# A minibinder against ribonuclease BN, residue by residue

A lone tyrosine supplies the only aromatic ring on our patch of ribonuclease BN from Atribacterota. It sits on a strand, in a site built mostly of loops that mix acidic and hydrophobic side chains.

Here is the target, possibly one domain of the full protein: MVLKKNGVKPSEKIKIYTLVDNTAGYGFQGEWGLSFYIEAQGHKILFDTGMTSLASENARLAKIDLSSIDTLVLSHGHNDHTGGLADFLKYTGDVPVISHPDIWTKKYVQENQNSLDYIGIPVCREELESRGAQFHLTTKTFEICQSIITTGEVELNNPYEKIDGDLLVKTAGEFYCDPMMDDLSLIIQTDRGLVVITGCAHRGIVNTLQHAQKITGDQRILFAIGGFHLYQASQERLDWTVQTLLSMGIQKVSPCHCTGFHAMAQIYQNMPKQYQPIYAGSVIELETGLGNG

Here is our starting binder, 86 residues long: MDEEEIRAFKYKLINLMMRVAEFGEEVTEEFLEEVREVIKEMKEKGVDKKELKAIYNYLKRYYKNYKNKESFKEFFKLIEEFLKEN

A model of the two together, with the target as the first chain:
Amino acid sequence: MVLKKNGVKPSEKIKIYTLVDNTAGYGFQGEWGLSFYIEAQGHKILFDTGMTSLASENARLAKIDLSSIDTLVLSHGHNDHTGGLADFLKYTGDVPVISHPDIWTKKYVQENQNSLDYIGIPVCREELESRGAQFHLTTKTFEICQSIITTGEVELNNPYEKIDGDLLVKTAGEFYCDPMMDDLSLIIQTDRGLVVITGCAHRGIVNTLQHAQKITGDQRILFAIGGFHLYQASQERLDWTVQTLLSMGIQKVSPCHCTGFHAMAQIYQNMPKQYQPIYAGSVIELETGLGNG
Amino acid sequence: MDEEEIRAFKYKLINLMMRVAEFGEEVTEEFLEEVREVIKEMKEKGVDKKELKAIYNYLKRYYKNYKNKESFKEFFKLIEEFLKEN
Repeated sequence: MVLKKNGVKPSEKIKIYTLVDNTAGYGFQGEWGLSFYIEAQGHKILFDTGMTSLASENARLAKIDLSSIDTLVLSHGHNDHTGGLADFLKYTGDVPVISHPDIWTKKYVQENQNSLDYIGIPVCREELESRGAQFHLTTKTFEICQSIITTGEVELNNPYEKIDGDLLVKTAGEFYCDPMMDDLSLIIQTDRGLVVITGCAHRGIVNTLQHAQKITGDQRILFAIGGFHLYQASQERLDWTVQTLLSMGIQKVSPCHCTGFHAMAQIYQNMPKQYQPIYAGSVIELETGLGNG
Repeated sequence: MDEEEIRAFKYKLINLMMRVAEFGEEVTEEFLEEVREVIKEMKEKGVDKKELKAIYNYLKRYYKNYKNKESFKEFFKLIEEFLKEN
């Protein structure tokens, strides 16, 4: 029960801890991976798990009570987002794990003609379930609570944001291009607009934000945070992306991980007032009210 | 039929779509013949109606995500004809 004074609603405080990123803040460790711990609307959500145990180690250094996490979301089935899950489960116990059914495909990357690396989930489903993972796999929007939802499958609506042709799925002994249908993001609906949290946005950061606008009916983007998968983007795609983010009127942007230095520098150069740096150990606090959720 | 073989047919068909949608290939008669060959193989391997419908639905979700749907009219016509036969 929330007590009100003079008809003024208490503000909602959203906290987003970066548990692991490619860069680390003082006293923390970094890796090629991503994990966020999110406190919003009475929920404590783990979004992705990094590559190794580093995300859970950083969380414990930050004094986060991992046993209090009530929901886990996996943005897609790559190892740099799922690799820490087995370790986190030691501390969370039984926990709902929300994601897309395609996270379980055998995913690979072909870095060049001679390099084909497995990048899928490194621990089998049965083992994760035995440790307490309660998978809720859907292709559609999942409601964690009224104002906190997943995107479901992200629509591809522009000629610039194409799926990376080096990402593959192995099945029946053969390799196929991965359509990345499992790429999803988390949306927190607020009275100041949407907070959109991405893993890598393999289906495109602009596509992801526009999809979030479409499924919520809110055109205002308060905050876009996470990986934008721009580290290999052509200059044409990067220029278009930055101009489109500007035209969307995004109030705060925190690219990291697979966005890449060149893209982050260009985003900062064009959006210096909106740019909020993040790194392993950083905490972002937002004061908002409840959205239309 | 083996779940991996069914999944392979799904990815063969989705990759044909990706060649057009992601990689800029034109829908030619040669392209459509590749689609027919996958369908022929699915028929020979005995893909059942439930599995065919699941593949079709997956393709439709991928397809609805693109602006230029005209390019895929003939592609879906071939799949829908196979679905009707089962």

All structures and binding effects here are model predictions, and none is an experimental finding.

The binder's helix 1 runs past target Thr171, Tyr176 and Pro179 toward Ile163, while its helix 3 faces target Asp102, Met181 and the stretch from Glu153 to Leu156. Each step makes several substitutions in the template, meaning the best design so far.

## Helix 3 at Asp102, helix 1 at Ile163

We begin with Y58T and K67N. Binder Tyr58 hydrogen-bonds to target Asp102 and rests against Met181, while Lys67, in the loop after helix 3, grazes target Asn157. The pair is computed to be strongly unfavorable. Asn67 still grazes, but Thr58 has no steady contact, and helix 1 loses some packing. Threonine's hydroxyl probably cannot reach far enough.

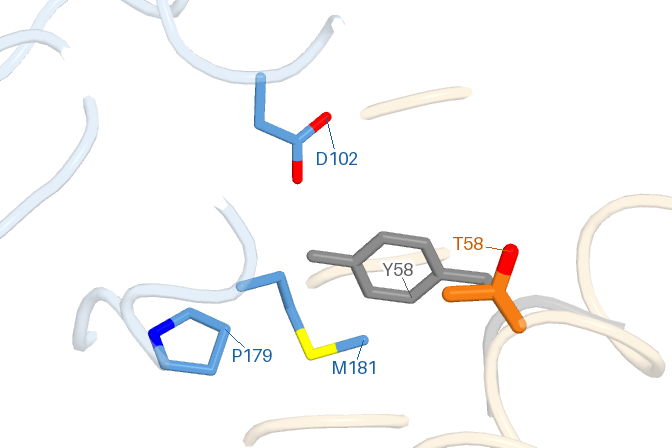
Binder Y58T near target Asp102, Pro179 and Met181, with the old side chain gray, the new one orange and target residues blue. In every panel, a dashed line is a polar contact in that particular model; the text follows the consensus of the predictions, so the two can differ.

Step two combines A21S, E22A and Y58H. In helix 1, Ala21 brushes target Lys162, and Glu22 hydrogen-bonds with Lys162 and the Ile163 backbone while packing against Ile163. Tyr58 holds Asp102 as before. The calculation heavily disfavors this set. No reliable pose emerges, so we can only suspect that disturbing two hydrogen-bonding positions is too much.

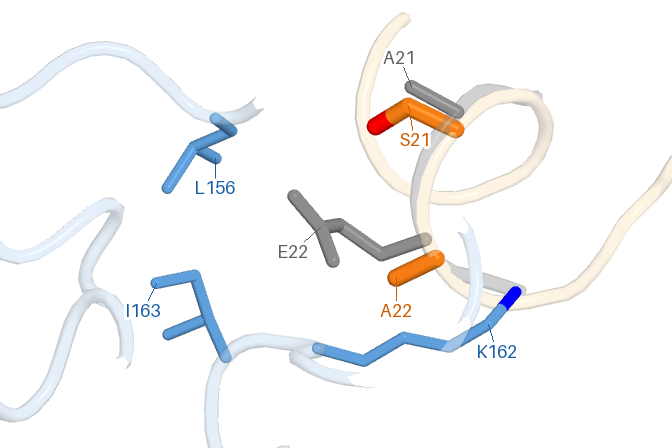
Binder E22A and A21S, overlaid on the earlier pose, near target Leu156, Lys162 and Ile163.

Next come I14F, where the isoleucine lies against target Pro179, and Y58L, again at the Asp102 contact. These too are strongly disfavored, and the binder's placement is uncertain. Leucine cannot donate a hydrogen bond, and phenylalanine may crowd the proline.

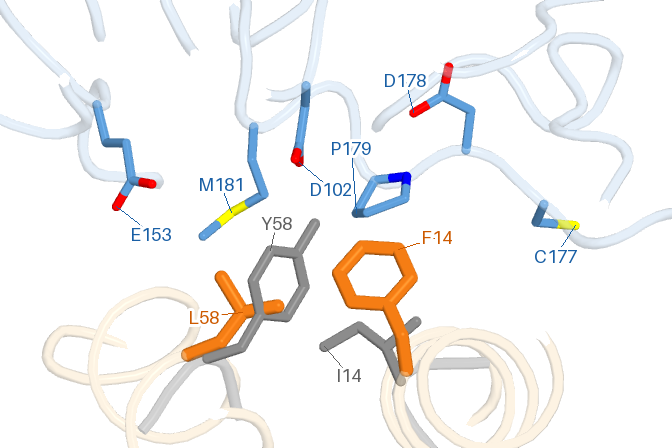
Binder Y58L and I14F, overlaid on the earlier pose, near target Asp102, Pro179 and Met181.

Now take E22Q and N65Q. Glu22 meets target Lys162 and Ile163; Asn65, in helix 3, packs against target Glu155 and shares a backbone hydrogen bond with Leu156. The calculation favors this pair, and it becomes the template. Gln22 keeps its hydrogen bonds and adds packing on Lys162, whereas Gln65 only skims Leu156 and Asn157. Shedding a negative charge may suit this acidic surface, though we cannot separate the two substitutions.

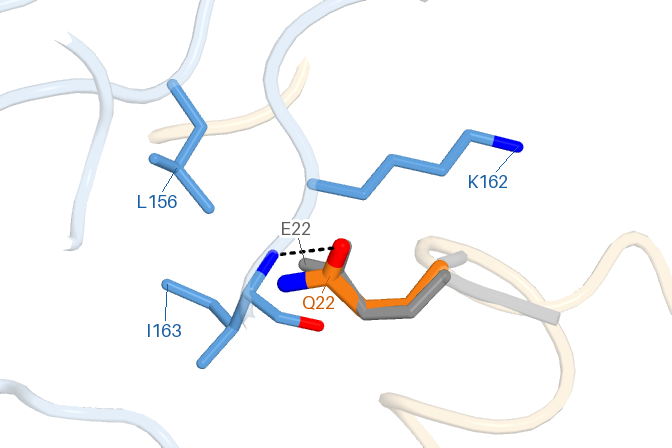
Binder E22Q beside target Leu156, Lys162 and Ile163.

## Along helix 1, from Thr171 to Ile163

Step five brings E4D, A21V and Y63Q. Glu4 forms a salt bridge with target Lys106, hydrogen-bonds with Thr171 and Ala172, and packs on Ala172; Ala21 and Tyr63 have no steady target contact. The result is computed to be favorable, so all three carry forward. Asp4 keeps the backbone bond to Thr171 and the Ala172 packing but loses the salt bridge. Val21 brushes target Leu156, and Gln63 stays clear. Meanwhile, binder Gln65 gains a hydrogen bond to target Glu153 and packing on Met181, so the benefit may be indirect.

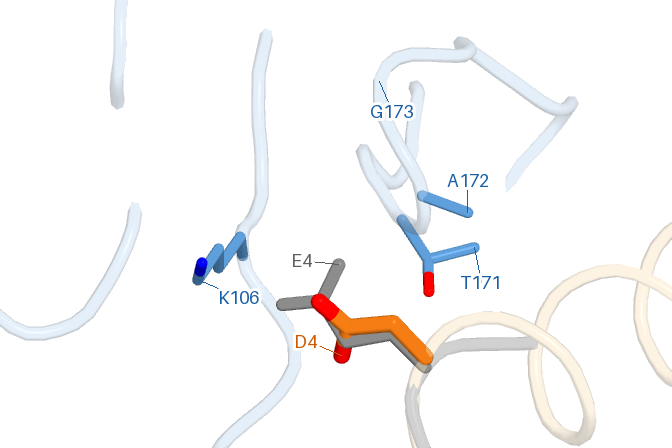
Binder E4D near target Lys106, Thr171 and Ala172.

What about Y11F with Y58V? Binder Tyr11 nestles among target Val169, Tyr176 and Pro179, and Tyr58 spans Asp102 and Met181. This step is strongly unfavorable in the calculation. Phe11 preserves the packing, but Val58 merely grazes Met181, which makes position 58 the likelier cause.

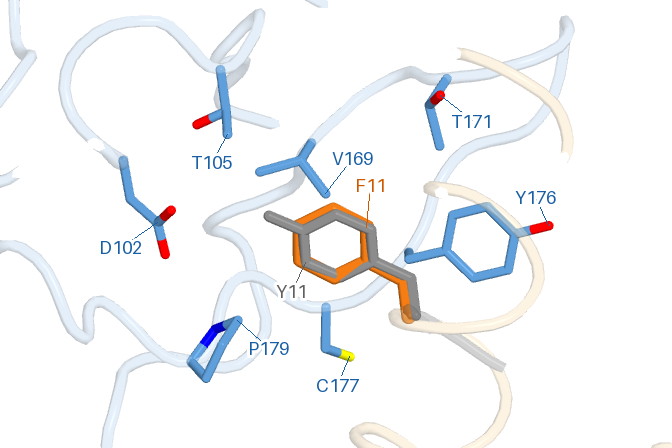
Binder Y11F among target Val169, Tyr176 and Pro179.

We turn to E5R, K12H and Q22L. Glu5 skims target Ala172, Lys12 leans on Tyr176, and Gln22 engages Lys162 and Ile163. The calculation disfavors them by a wide margin. Arg5 and His12 keep their predecessors' contacts, but Leu22 retains only its backbone bond to Lys162, and Gln65 loses its recent gains. The missing amide at position 22 plausibly matters.

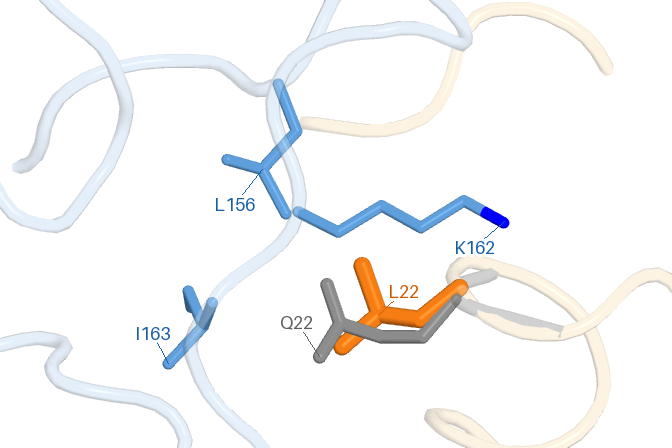
Binder Q22L beside target Leu156, Lys162 and Ile163.

Step eight tries D4E, M18I and Q22N. Asp4 touches target Thr171 and Ala172, Met18 lies across Cys177, Asp178 and Pro179, and Gln22 sits at Lys162 and Ile163. The combination is computed to be unfavorable. Glu4 adds hydrogen bonds, yet Ile18 loses Asp178 and Asn22 keeps only its bond to the Ile163 backbone. Shorter side chains seem to cover this surface less well.

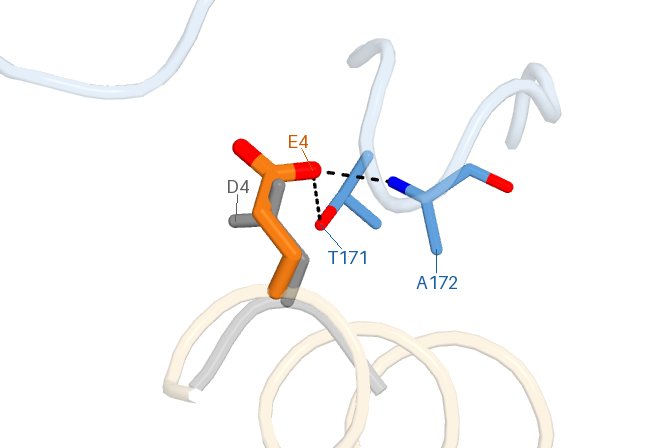
Binder D4E beside target Thr171 and Ala172.

## The end of helix 3 and the strand opposite helix 1

Consider R7L, K64N and Q65N. Arg7 packs against target Thr171, and Lys64 brushes Glu155. Gln65 hydrogen-bonds to target Glu153 and Arg203, packs on Glu155 and Met181, and pairs backbones with Leu156. The computed effect is about neutral, and the template stays. Leu7 and Asn64 preserve the old contacts, while Asn65 keeps just Glu155 and Leu156. Either glutamine's extra bonds add little or another substitution compensates.

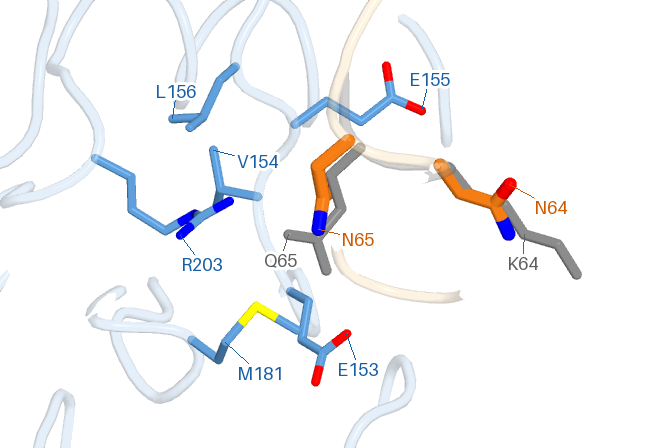
Binder Q65N and K64N near target Glu153, Glu155, Leu156 and Arg203.

Now Q65N, at that same network, joins A8S and K67G. Ala8 packs against target Tyr176, and Lys67 skims Leu156 and Asn157. This set is strongly disfavored by the calculation. Ser8 still meets the ring, Asn65 bonds to Leu156 and Arg203, and Gly67 has no steady contact. Since Asn65 was just tolerated, we might suspect serine's polarity or glycine's flexibility.

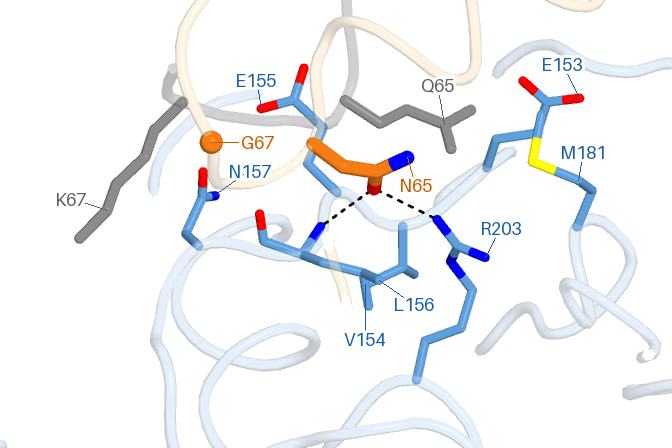
Binder Q65N and K67G near target Glu153, Leu156, Asn157 and Arg203.

Step eleven installs A8F, I55Y and R61Y. Ala8 faces target Tyr176, Ile55 has no steady target contact, and Arg61 packs on Thr139 and Glu153, forming a salt bridge with the latter. The outcome is computed to be very unfavorable, with no trustworthy pose. Crowding by the new rings and loss of the charge pair are both plausible causes.

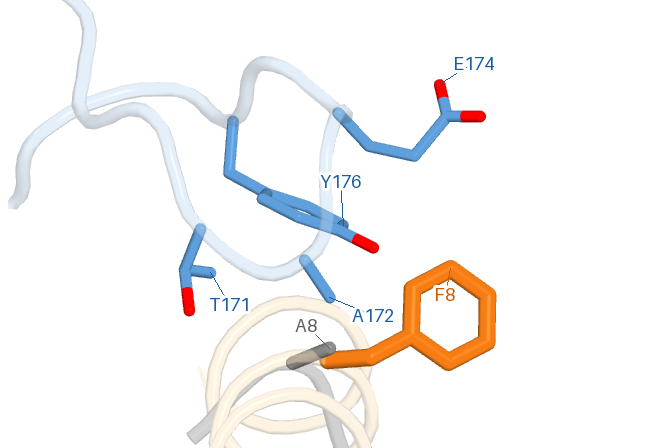
Binder A8F, overlaid on the earlier pose, near target Thr171, Ala172 and Tyr176.

Then we have R7L, Y66A and K67P. Arg7 rests on target Thr171, while loop residues Tyr66 and Lys67 only graze the target around Leu156. The calculation favors this trio, giving us a new template. Leu7 keeps the Thr171 contact, Ala66 still grazes, and Pro67 now packs against Leu156. Proline may stiffen the loop while offering a hydrophobic surface. R7L also appeared in a neutral step, which points toward the loop without proving it.

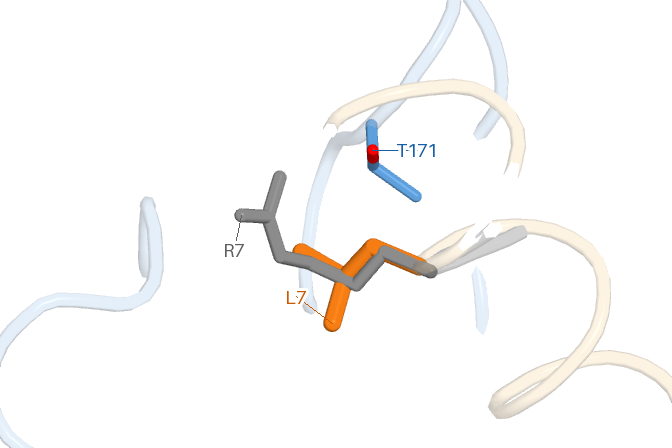
Binder R7L against target Thr171.

## Around Pro179 and Met181

Next are D4L and Y11E. Asp4 contacts target Thr171 and Ala172, and Tyr11 lies against Val169, Tyr176 and Pro179. Together they are computed to be highly unfavorable. Leu4 loses the Thr171 bond, Glu11 loses Pro179, and binder Ala8 slips off Tyr176. A carboxylate is probably costly on this hydrophobic patch.

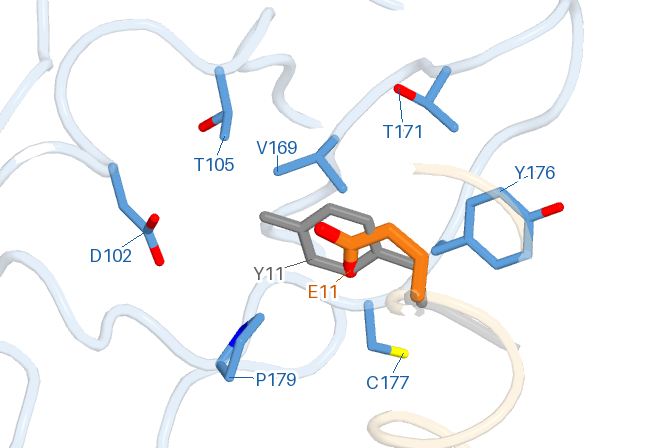
Binder Y11E among target Val169, Tyr176 and Pro179.

Step fourteen makes M18F, Q22E and A66D. Met18 covers target Cys177 through Pro179, Gln22 engages Lys162 and Ile163, and Ala66 brushes Leu156. The calculation strongly disfavors the set. Phe18 trades Asp178 for Ile163, Glu22 lacks the backbone bond to Lys162, and Asp66 still only brushes Leu156. Added negative charge near an acidic surface may contribute, as may the rigid ring.

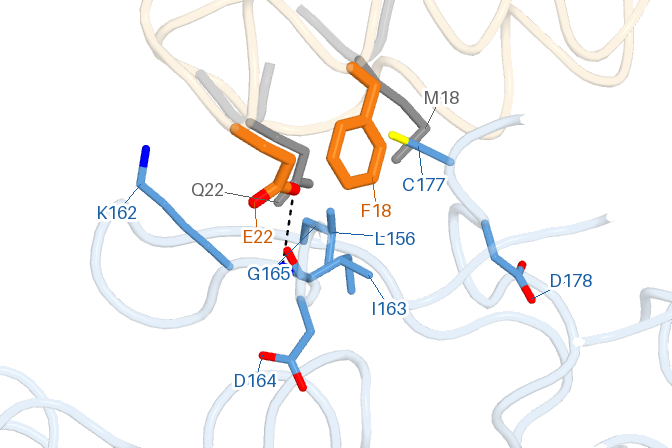
Binder M18F and Q22E near target Lys162, Ile163, Cys177 and Asp178.

Now try Y11L, K12D and P67A. Tyr11 packs on target Val169, Tyr176 and Pro179, Lys12 on Tyr176, and Pro67 on Leu156. This is computed to be unfavorable. Leu11 and Asp12 keep the same partners, but Ala67 loses contact, and binder Gln65 loses its bonds to Glu153 and Leu156. That fits the idea that proline steadies this corner, although the charge reversal could also matter.

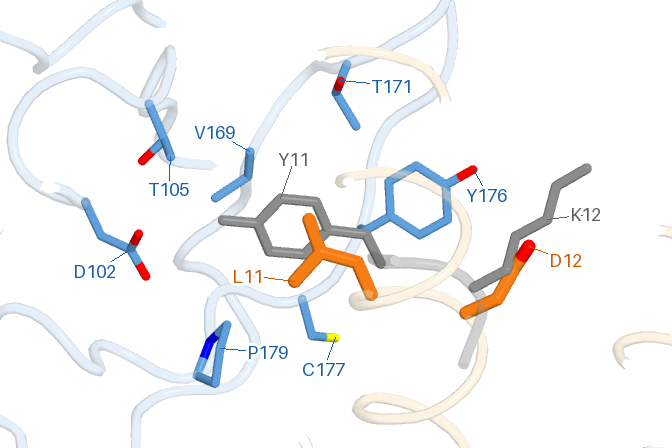
Binder Y11L and K12D near target Val169, Tyr176 and Pro179.

With D4Y, Y62L and Q65M, we alter Asp4 at target Thr171 and Ala172, Tyr62 at Leu156 and Met181, and Gln65 at Glu153, Arg203 and their neighbors. These are heavily disfavored by the calculation. Tyr4 keeps its contacts, Leu62 loses Leu156, and Met65 loses the side-chain hydrogen bonds. Helix 1 sheds some packing too, so the cost is probably spread out.

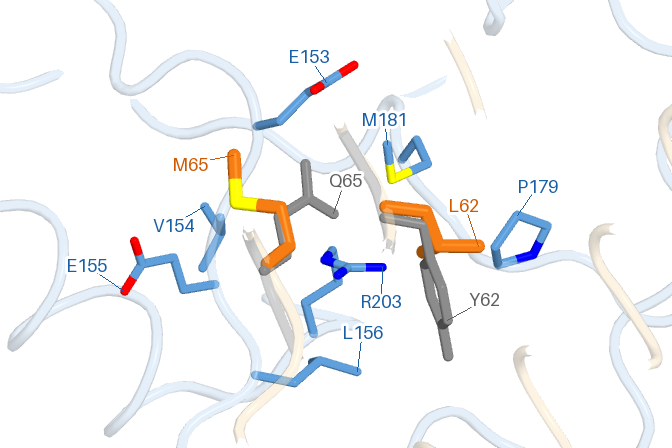
Binder Q65M and Y62L near target Glu153, Leu156, Met181 and Arg203.

Step seventeen combines D4N, A8V and Y58K. Asp4 meets target Thr171 and Ala172, Ala8 meets Tyr176, and Tyr58 meets Asp102 and Met181. The step is computed to be strongly unfavorable, and no dependable pose appears. Lysine could in principle pair with Asp102, but it lacks a flat ring, and valine may crowd Tyr176.

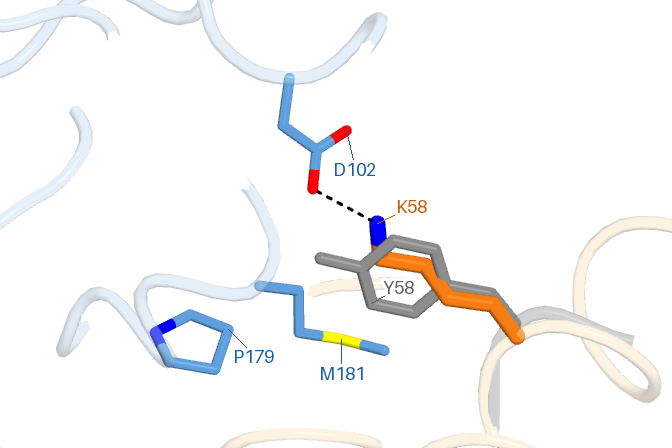
Binder Y58K, with target Asp102, Pro179 and Met181.

## What this surface asks of a binder

The best design comes from step twelve and carries E4D, R7L, A21V, E22Q, Y63Q, N65Q, Y66A and K67P. The calculation strongly favors it over the start and models its interface with confidence.

Its sequence is: MDEDEILAFKYKLINLMMRVVQFGEEVTEEFLEEVREVIKEMKEKGVDKKELKAIYNYLKRYQKQAPNKESFKEFFKLIEEFLKEN

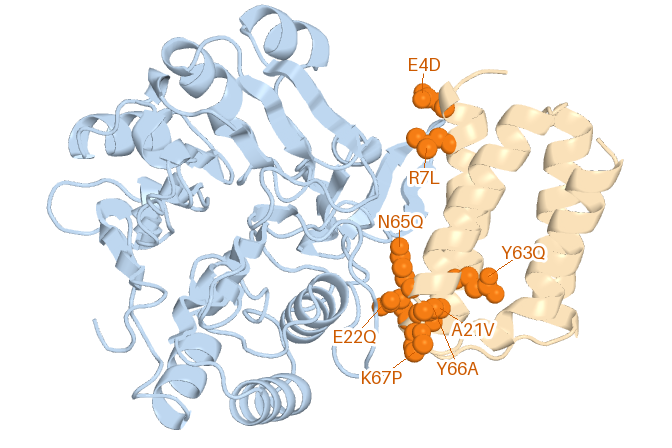
The final complex, with the target pale blue, the binder pale orange and side chains that differ from the start as orange spheres.

Because substitutions always travel together, our lessons are inferences. On helix 1, the predictions favor small Ala8 against target Tyr176, aromatic Tyr11 and hydrophobic Ile14 at Pro179, and flexible Met18 across Cys177 to Pro179. They also favor a long, neutral amide at position 22, facing target Lys162 and Ile163. Binder Asn15, never varied, hydrogen-bonds to the target's Cys177 backbone.

On helix 3, they favor Tyr58, whose hydroxyl and ring can serve target Asp102 and Met181 at once; every variant replacing it fares far worse. Beside it belong positive Arg61 at target Glu153, aromatic Tyr62 over Leu156 and Met181, and an amide at position 65, followed by Pro67 against Leu156.

The predictions argue against bulk at binder position 8, shortening position 22, and acidic side chains at positions 11, 12, 22 and 66. Above all, they favor keeping the tyrosine at position 58.